Stepwise substitutions in a nanobody designed against a bacterial acylphosphatase

The target is a bacterial acylphosphatase: MTRSYHCVVTGKVQGVFFRAWVNDQAVALNLNGWVRNLNDGKIEVLLQGDEAKVAEMRTRLLVGPPLSQVADLKCEWMDYDTEHKGFEIR

The starting nanobody, numbered sequentially rather than by an antibody scheme, is: QLQLVESGGGLVQAGGSMRLSCAASGSFSISIMGWHRQAPGKQRELVAAIFRHGTDLDDSVKGRFTISRDNTKNTVYLQMNSLKVEDTAVYYCARMVMAPFKPEMYWGQGTQVTVSS

Co-folded model of the target and the binder:
């Protein structure tokens, strides 16, 4: 059983290196999952791994990369999800 | 002081190819590099990014542009194929140096790419 932390990032978050930044940070924290742009201008992030490292990633998502302006971050745990091996940009 | 030096721009006919280079001073490997462009009358937009474990390309250039890095020269390349008049812009190399609380952005001075019909 794999737990996933699912986040939606709202703000000035597309076109600002956000997906590349998330990928780099998640790999550095040994987290698996993915990041993608949503059609409404938000970003969706799925994180799997050690709960302490997931919590750290959440803290980083509130700040975002320099060109971004994060207005809202909504995250929730999901108890039954596909196991991801590595981190990818979708 | 970290600096970015772009080269390789110029004039090219539609359908042609061009390669941009961006040499970065300093040896920090934990950074995201890439290219933004600004067309006349438009906002600067992301074109491509390269990071330790992959690349990310804007949908408008997928299949036509490729980003790569030569770590021995600390240089990032943007290979632009099948160029369109719409690709005309000033192309800026960018580097984001990772810091946990305050990532820093560095920009090149820009290089003009002009695609004529």

All structures and binding effects described here are computational predictions, and none has been measured.

Step 1 makes R52K/H53L in the binder's CDR2, where R52 forms a salt bridge with target D24 and H53 rests against target V27. The pair is predicted to impair binding, and the starting design remains the parent. The variant cannot be placed reliably on the target. Lysine keeps the charge but may lack arginine's reach and hydrogen-bonding geometry, although H53L could equally be responsible.

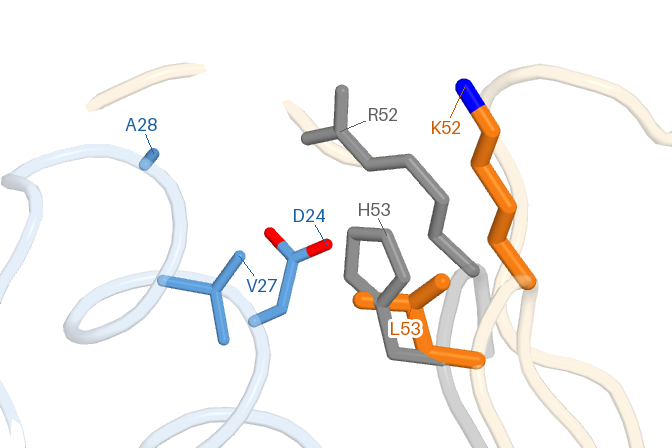
R52K/H53L near target D24, V27 and A28, with old side chains in gray, new ones in orange and target residues in blue. Only one of the repeated predictions is pictured each time, with dashes for its possible hydrogen bonds; some don't hold up in repeat predictions, and the text doesn't count them.

Step 2 introduces A99E/P100G at CDR3 positions that have no stable contact with the target. The change is predicted to be neutral and is not kept. Neither new residue engages the target, which may explain why added charge and flexibility matter little here.

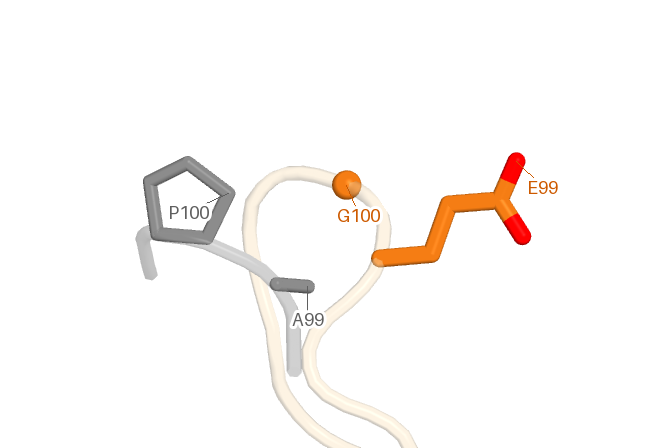
A99E/P100G, with the old binder overlaid on the new pose and no target residue near enough to show.

In step 3, L57Y/P103A alters a CDR2 leucine that grazes target R19 and a CDR3 proline that lies against target P66. The variant is superior by the score and becomes the parent. Y57 still only grazes R19 and A103 retains the P66 contact, while binder framework residue H36 gains a hydrogen bond to the backbone of target G15. A small shift in seating may be involved, but the substituted residues' own contacts do not explain the gain.

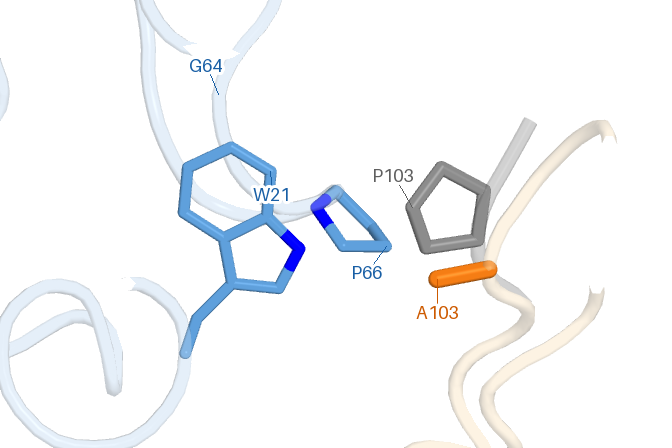
P103A with target W21, G64 and P66.

Step 4 tests I30S/M98T. In CDR1, I30 has no persistent target partner, whereas M98 in CDR3 leans on target W21. Predicted binding is essentially unchanged, so the parent stays. T98 hydrogen bonds to target D24, and binder I32, P100 and F101 pick up contacts with target D24, R60 and T59, respectively. These gains may be offset by losing the methionine's packing and the bond from binder H36 to target G15.

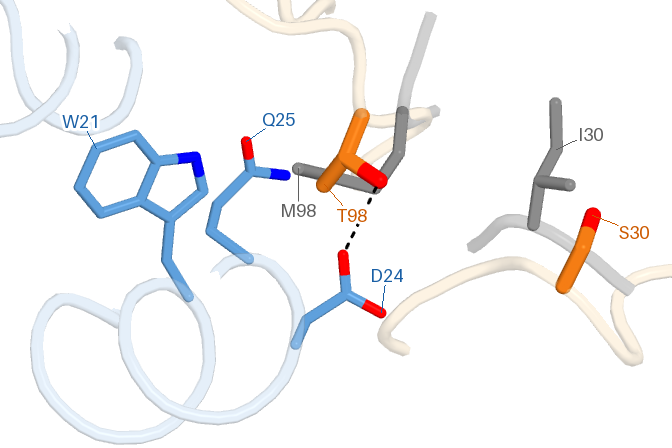
I30S/M98T with target W21, D24 and Q25.

Step 5 combines G34I/M96D. Binder G34 lies at the edge of target F17, and binder M96 nestles among target F17, W21, P65 and P66. The combination is predicted to be strongly deleterious and is discarded. No dependable pose emerges. Burying aspartate in this nonpolar patch is probably costly, and isoleucine may fill space that F17 needs.

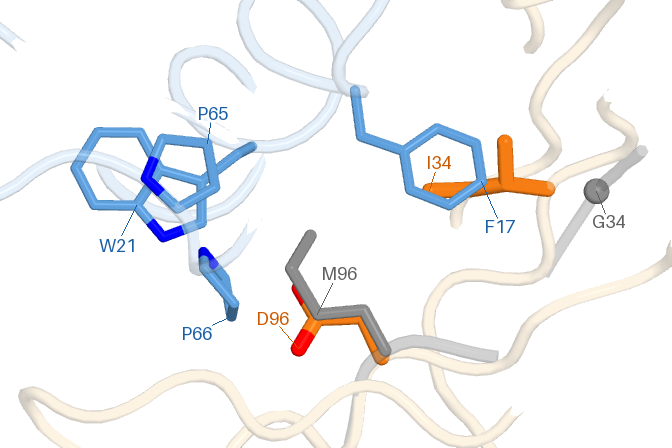
G34I/M96D overlaid on the parent's pose, with target F17, W21, P65 and P66.

Step 6, Y57N/A103F, revisits the binder residues that skim target R19 and contact target P66. The variant is inferior by the score and is dropped. N57 stays at the margin of R19, while F103 reaches target W21 as well as P66. The added contact does not account for the decline, which could reflect a poorly accommodated ring or the loss of the tyrosine.

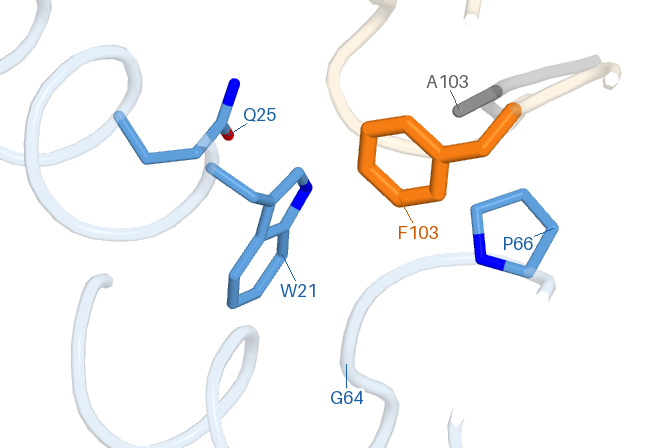
A103F with target W21, Q25, G64 and P66.

Step 7 makes A49V/M96V. Both binder residues contact target F17, and M96 also meets target W21, P65 and P66. The substitutions are predicted to destabilize the complex greatly, and the parent is retained. The variant's position on the target is uncertain. Valine branches close to the backbone, so it may crowd F17 from position 49 or fall short of the nonpolar patch from position 96.

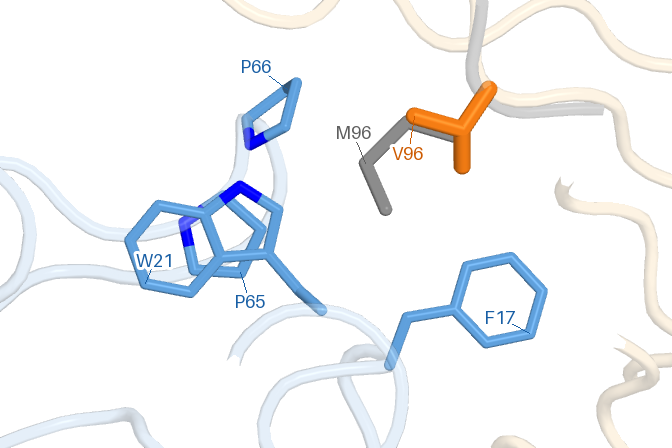
M96V overlaid on the parent's pose, with target F17, W21, P65 and P66.

In step 8, R52P/M105L replaces the arginine paired with target D24 and a CDR3 methionine that covers target F17, P66 and L67. This is predicted to impair binding and is not carried forward. P52 scarcely reaches D24, and L105 keeps P66 and L67 but not F17. Binder H36 loses its bond to target G15, though binder I32 and F101 gain contacts with target D24 and T59, respectively. The missing salt bridge is a plausible cause.

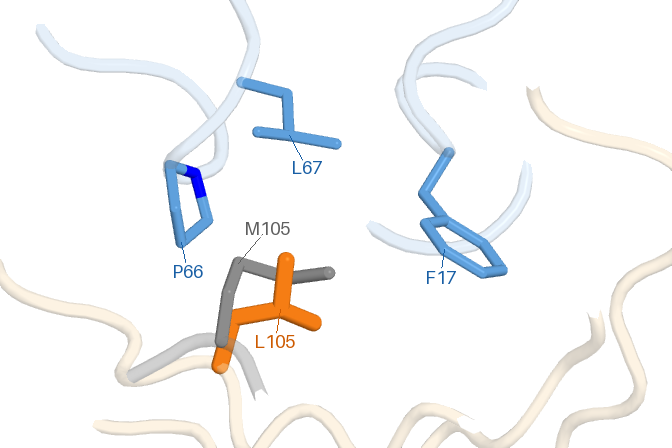
M105L with target F17, P66 and L67.

Step 9 introduces I30S/S31D/M96L/M105L. Binder I30 and S31 lack stable target contacts. Both methionines touch target F17 and P66, with M96 extending to W21 and P65, and M105 to L67. The set is predicted to be beneficial and gives the new parent. S30 and D31 remain unengaged, L96 contacts only P66, and L105 keeps the methionine's partners. The backbone of binder Y57 gains a hydrogen bond to target R19, while binder H36 loses its bond to target G15. Leucine may preserve nonpolar packing with less flexibility than methionine, but no single substitution can be credited.

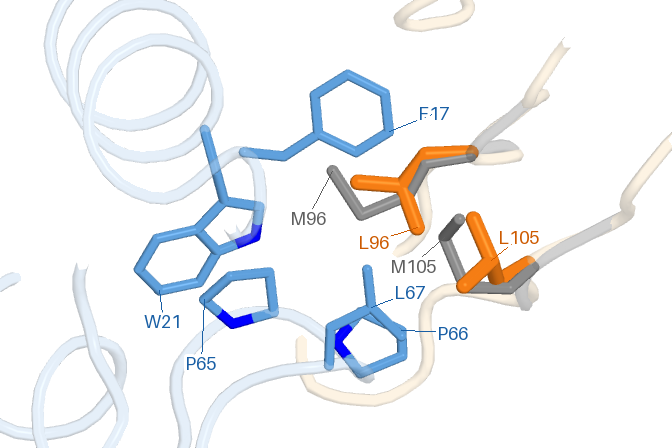
M96L/M105L with target F17, W21, P65, P66 and L67.

Step 10 tests H53F/A94F, at binder positions that rest on target V27 and F17, respectively. By the score the variant is far inferior, and it is set aside. It has no reliable binding pose. Since alanine already reaches F17 from position 94, a phenyl ring there probably clashes, although its effect is not separated from that of H53F.

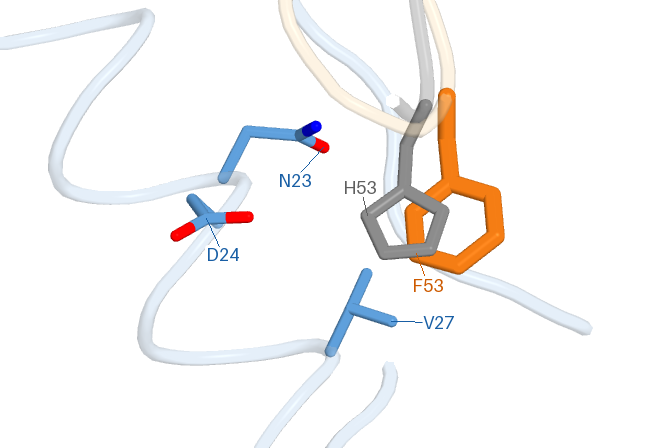
H53F with target N23, D24 and V27.

Step 11 makes F101S/L105H in CDR3, where F101 brushes target E56 and L105 lies across target F17, P66 and L67. The predicted effect is neutral, leaving the parent in place. S101 has no stable partner, H105 holds F17 and L67, and binder H53 gains contact with target D24. The histidine ring appears able to supply much of leucine's packing.

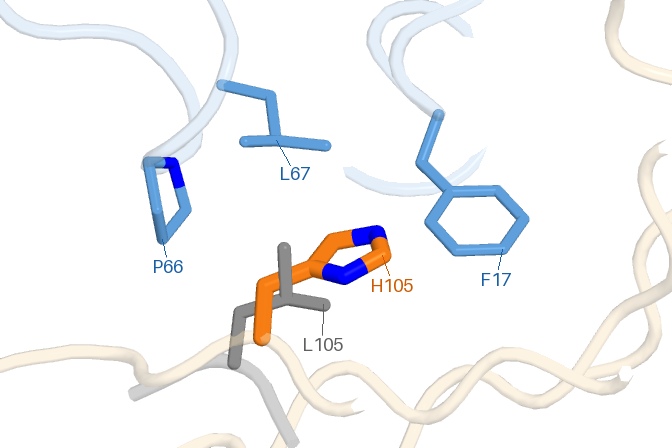
L105H with target F17, P66 and L67.

In step 12, H53W/L105I changes the histidine beside target V27 and the leucine on target F17, P66 and L67. The pair is predicted to improve binding, and both substitutions are kept. W53 spans target D24 and V27, while I105 contacts F17 and L67. Broader coverage of the target helix by the indole may contribute, as may the fit of isoleucine.

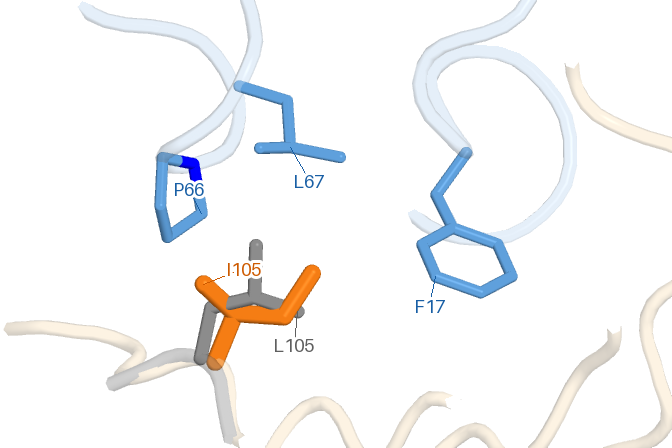
L105I with target F17, P66 and L67.

Step 13 combines I32L/Y57L/E104G/I105T. Binder I32 sits against target F17, A20 and W21, the Y57 backbone bonds to target R19, E104 skims target P66, and I105 meets target F17 and L67. The set is predicted to be highly deleterious and is rejected. L32 and T105 both lose F17 while keeping their other partners, L57 loses the hydrogen bond, and G104 remains marginal. Packing of binder D56 against target R19 and of binder A103 against target P66 also disappears. Looser enclosure of F17 and R19 likely contributes.

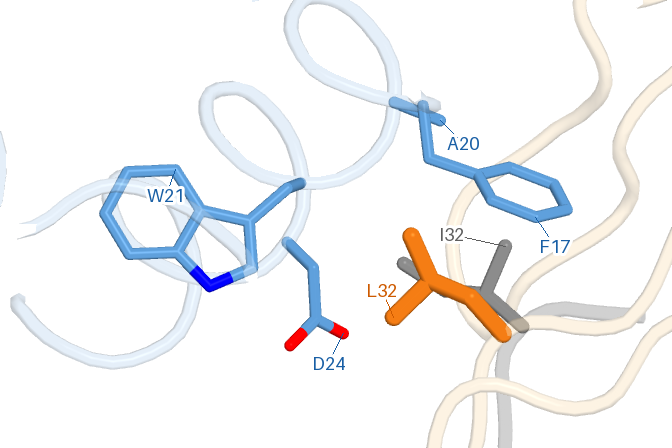
I32L with target F17, A20, W21 and D24.

Step 14 introduces W53L/D56E/Y57E/I105M. In the parent, W53 covers target D24 and V27, D56 forms a salt bridge with target R19 and touches target I89, the Y57 backbone bonds to R19, and I105 contacts target F17 and L67. A large destabilization of the complex is predicted, and the parent stands. Without a trustworthy pose, new contacts cannot be assigned. Methionine was accommodated at 105 earlier, so the CDR2 changes seem likelier causes, perhaps by misaligning the salt bridge or covering less of the helix.

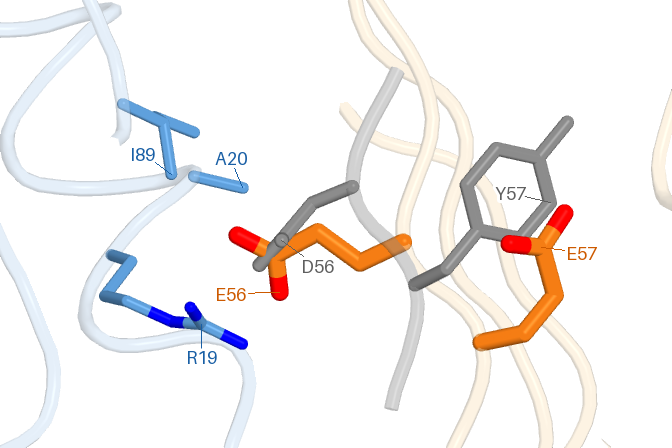
D56E/Y57E with target R19, A20 and I89.

Step 15 tests G34D/F51N. Binder G34 borders target F17, and binder F51 lies against target A20, N23 and I89. The pair is predicted to impair binding severely and is not adopted. The modelled complex has no well-defined arrangement. Aspartate would bring bulk and charge beside F17, asparagine would remove a broad aromatic surface, and either could explain the result.

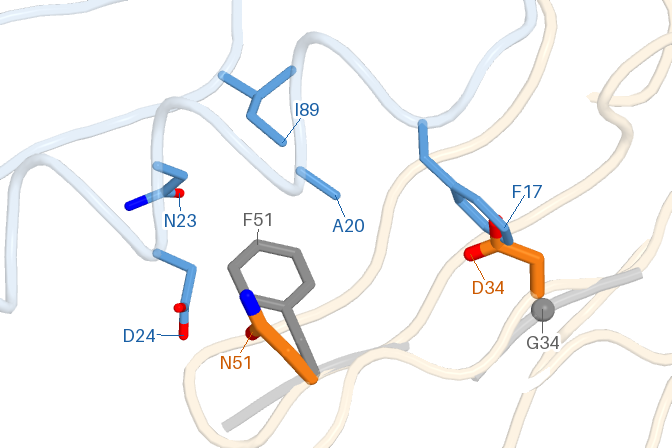
G34D/F51N overlaid on the parent's pose, with target F17, A20, N23, D24 and I89.

Step 16 makes F28I/K102P, at CDR1 and CDR3 positions without persistent target contacts. The variant is superior by the score and replaces the parent. I28 remains unengaged and P102 only brushes target V63, but binder M98 now reaches target D24 and binder F101 settles against target R60 and V63. Proline may hold CDR3 in a shape that presents these neighbors better, though a contribution from F28I cannot be excluded.

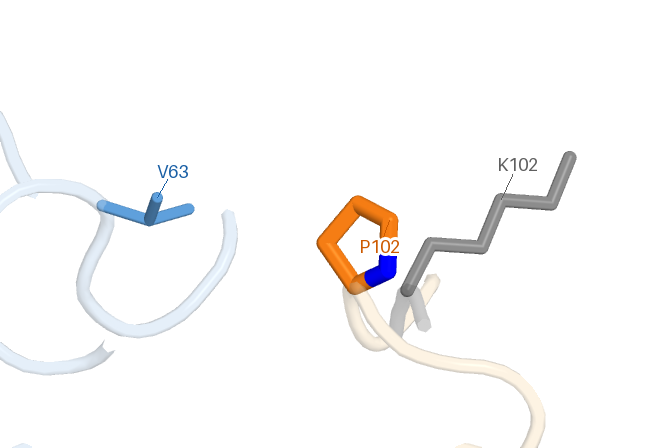
K102P with target V63.

The step 16 design is the best overall and is far superior to the start by the score, with a confidently predicted interface. It carries F28I/I30S/S31D/H53W/L57Y/M96L/K102P/P103A/M105I.

Its sequence is: QLQLVESGGGLVQAGGSMRLSCAASGSISSDIMGWHRQAPGKQRELVAAIFRWGTDYDDSVKGRFTISRDNTKNTVYLQMNSLKVEDTAVYYCARLVMAPFPAEIYWGQGTQVTVSS

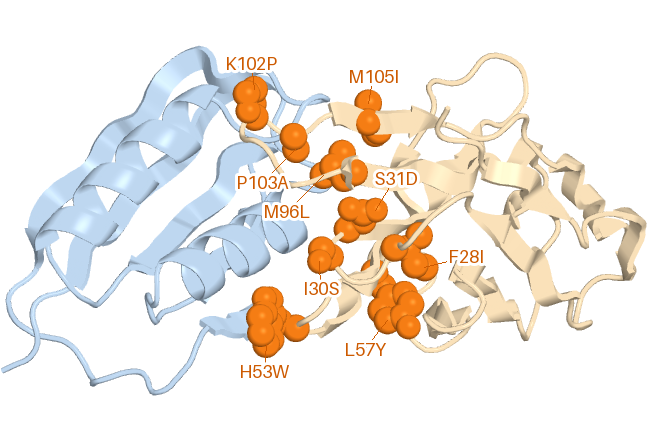
The final complex, with the target in pale blue, the binder in pale orange and side chains that differ from the start as orange spheres.

The predictions favor a binder that encloses target F17 in a largely nonpolar pocket, here formed by binder I32, H36, L46, A49, A94, L96 and I105. Small residues at 34, 49 and 94 appear to leave room for the ring, while medium-sized hydrophobic residues suit 32, 96 and 105, the last of which also seems to tolerate histidine. Binder A103 and W107 extend this surface over target P66 and L67. Nearby, binder M98 covers target W21, D24 and Q25, and binder F101, next to a proline at 102, reaches target R60 and V63.

In CDR2, the favored designs have phenylalanine at 51 against target A20, N23 and I89, tryptophan at 53 over target V27, and salt bridges from binder R52 and D56 to target D24 and R19, respectively. They also keep tyrosine at 57, whose backbone bonds to R19. The predictions disfavor variants that enlarge the small pocket residues, put aspartate beside F17, pull side chains away from it, or replace F51 or the salt-bridging residues. Because every step changes more than one residue, these preferences for individual positions remain inferences.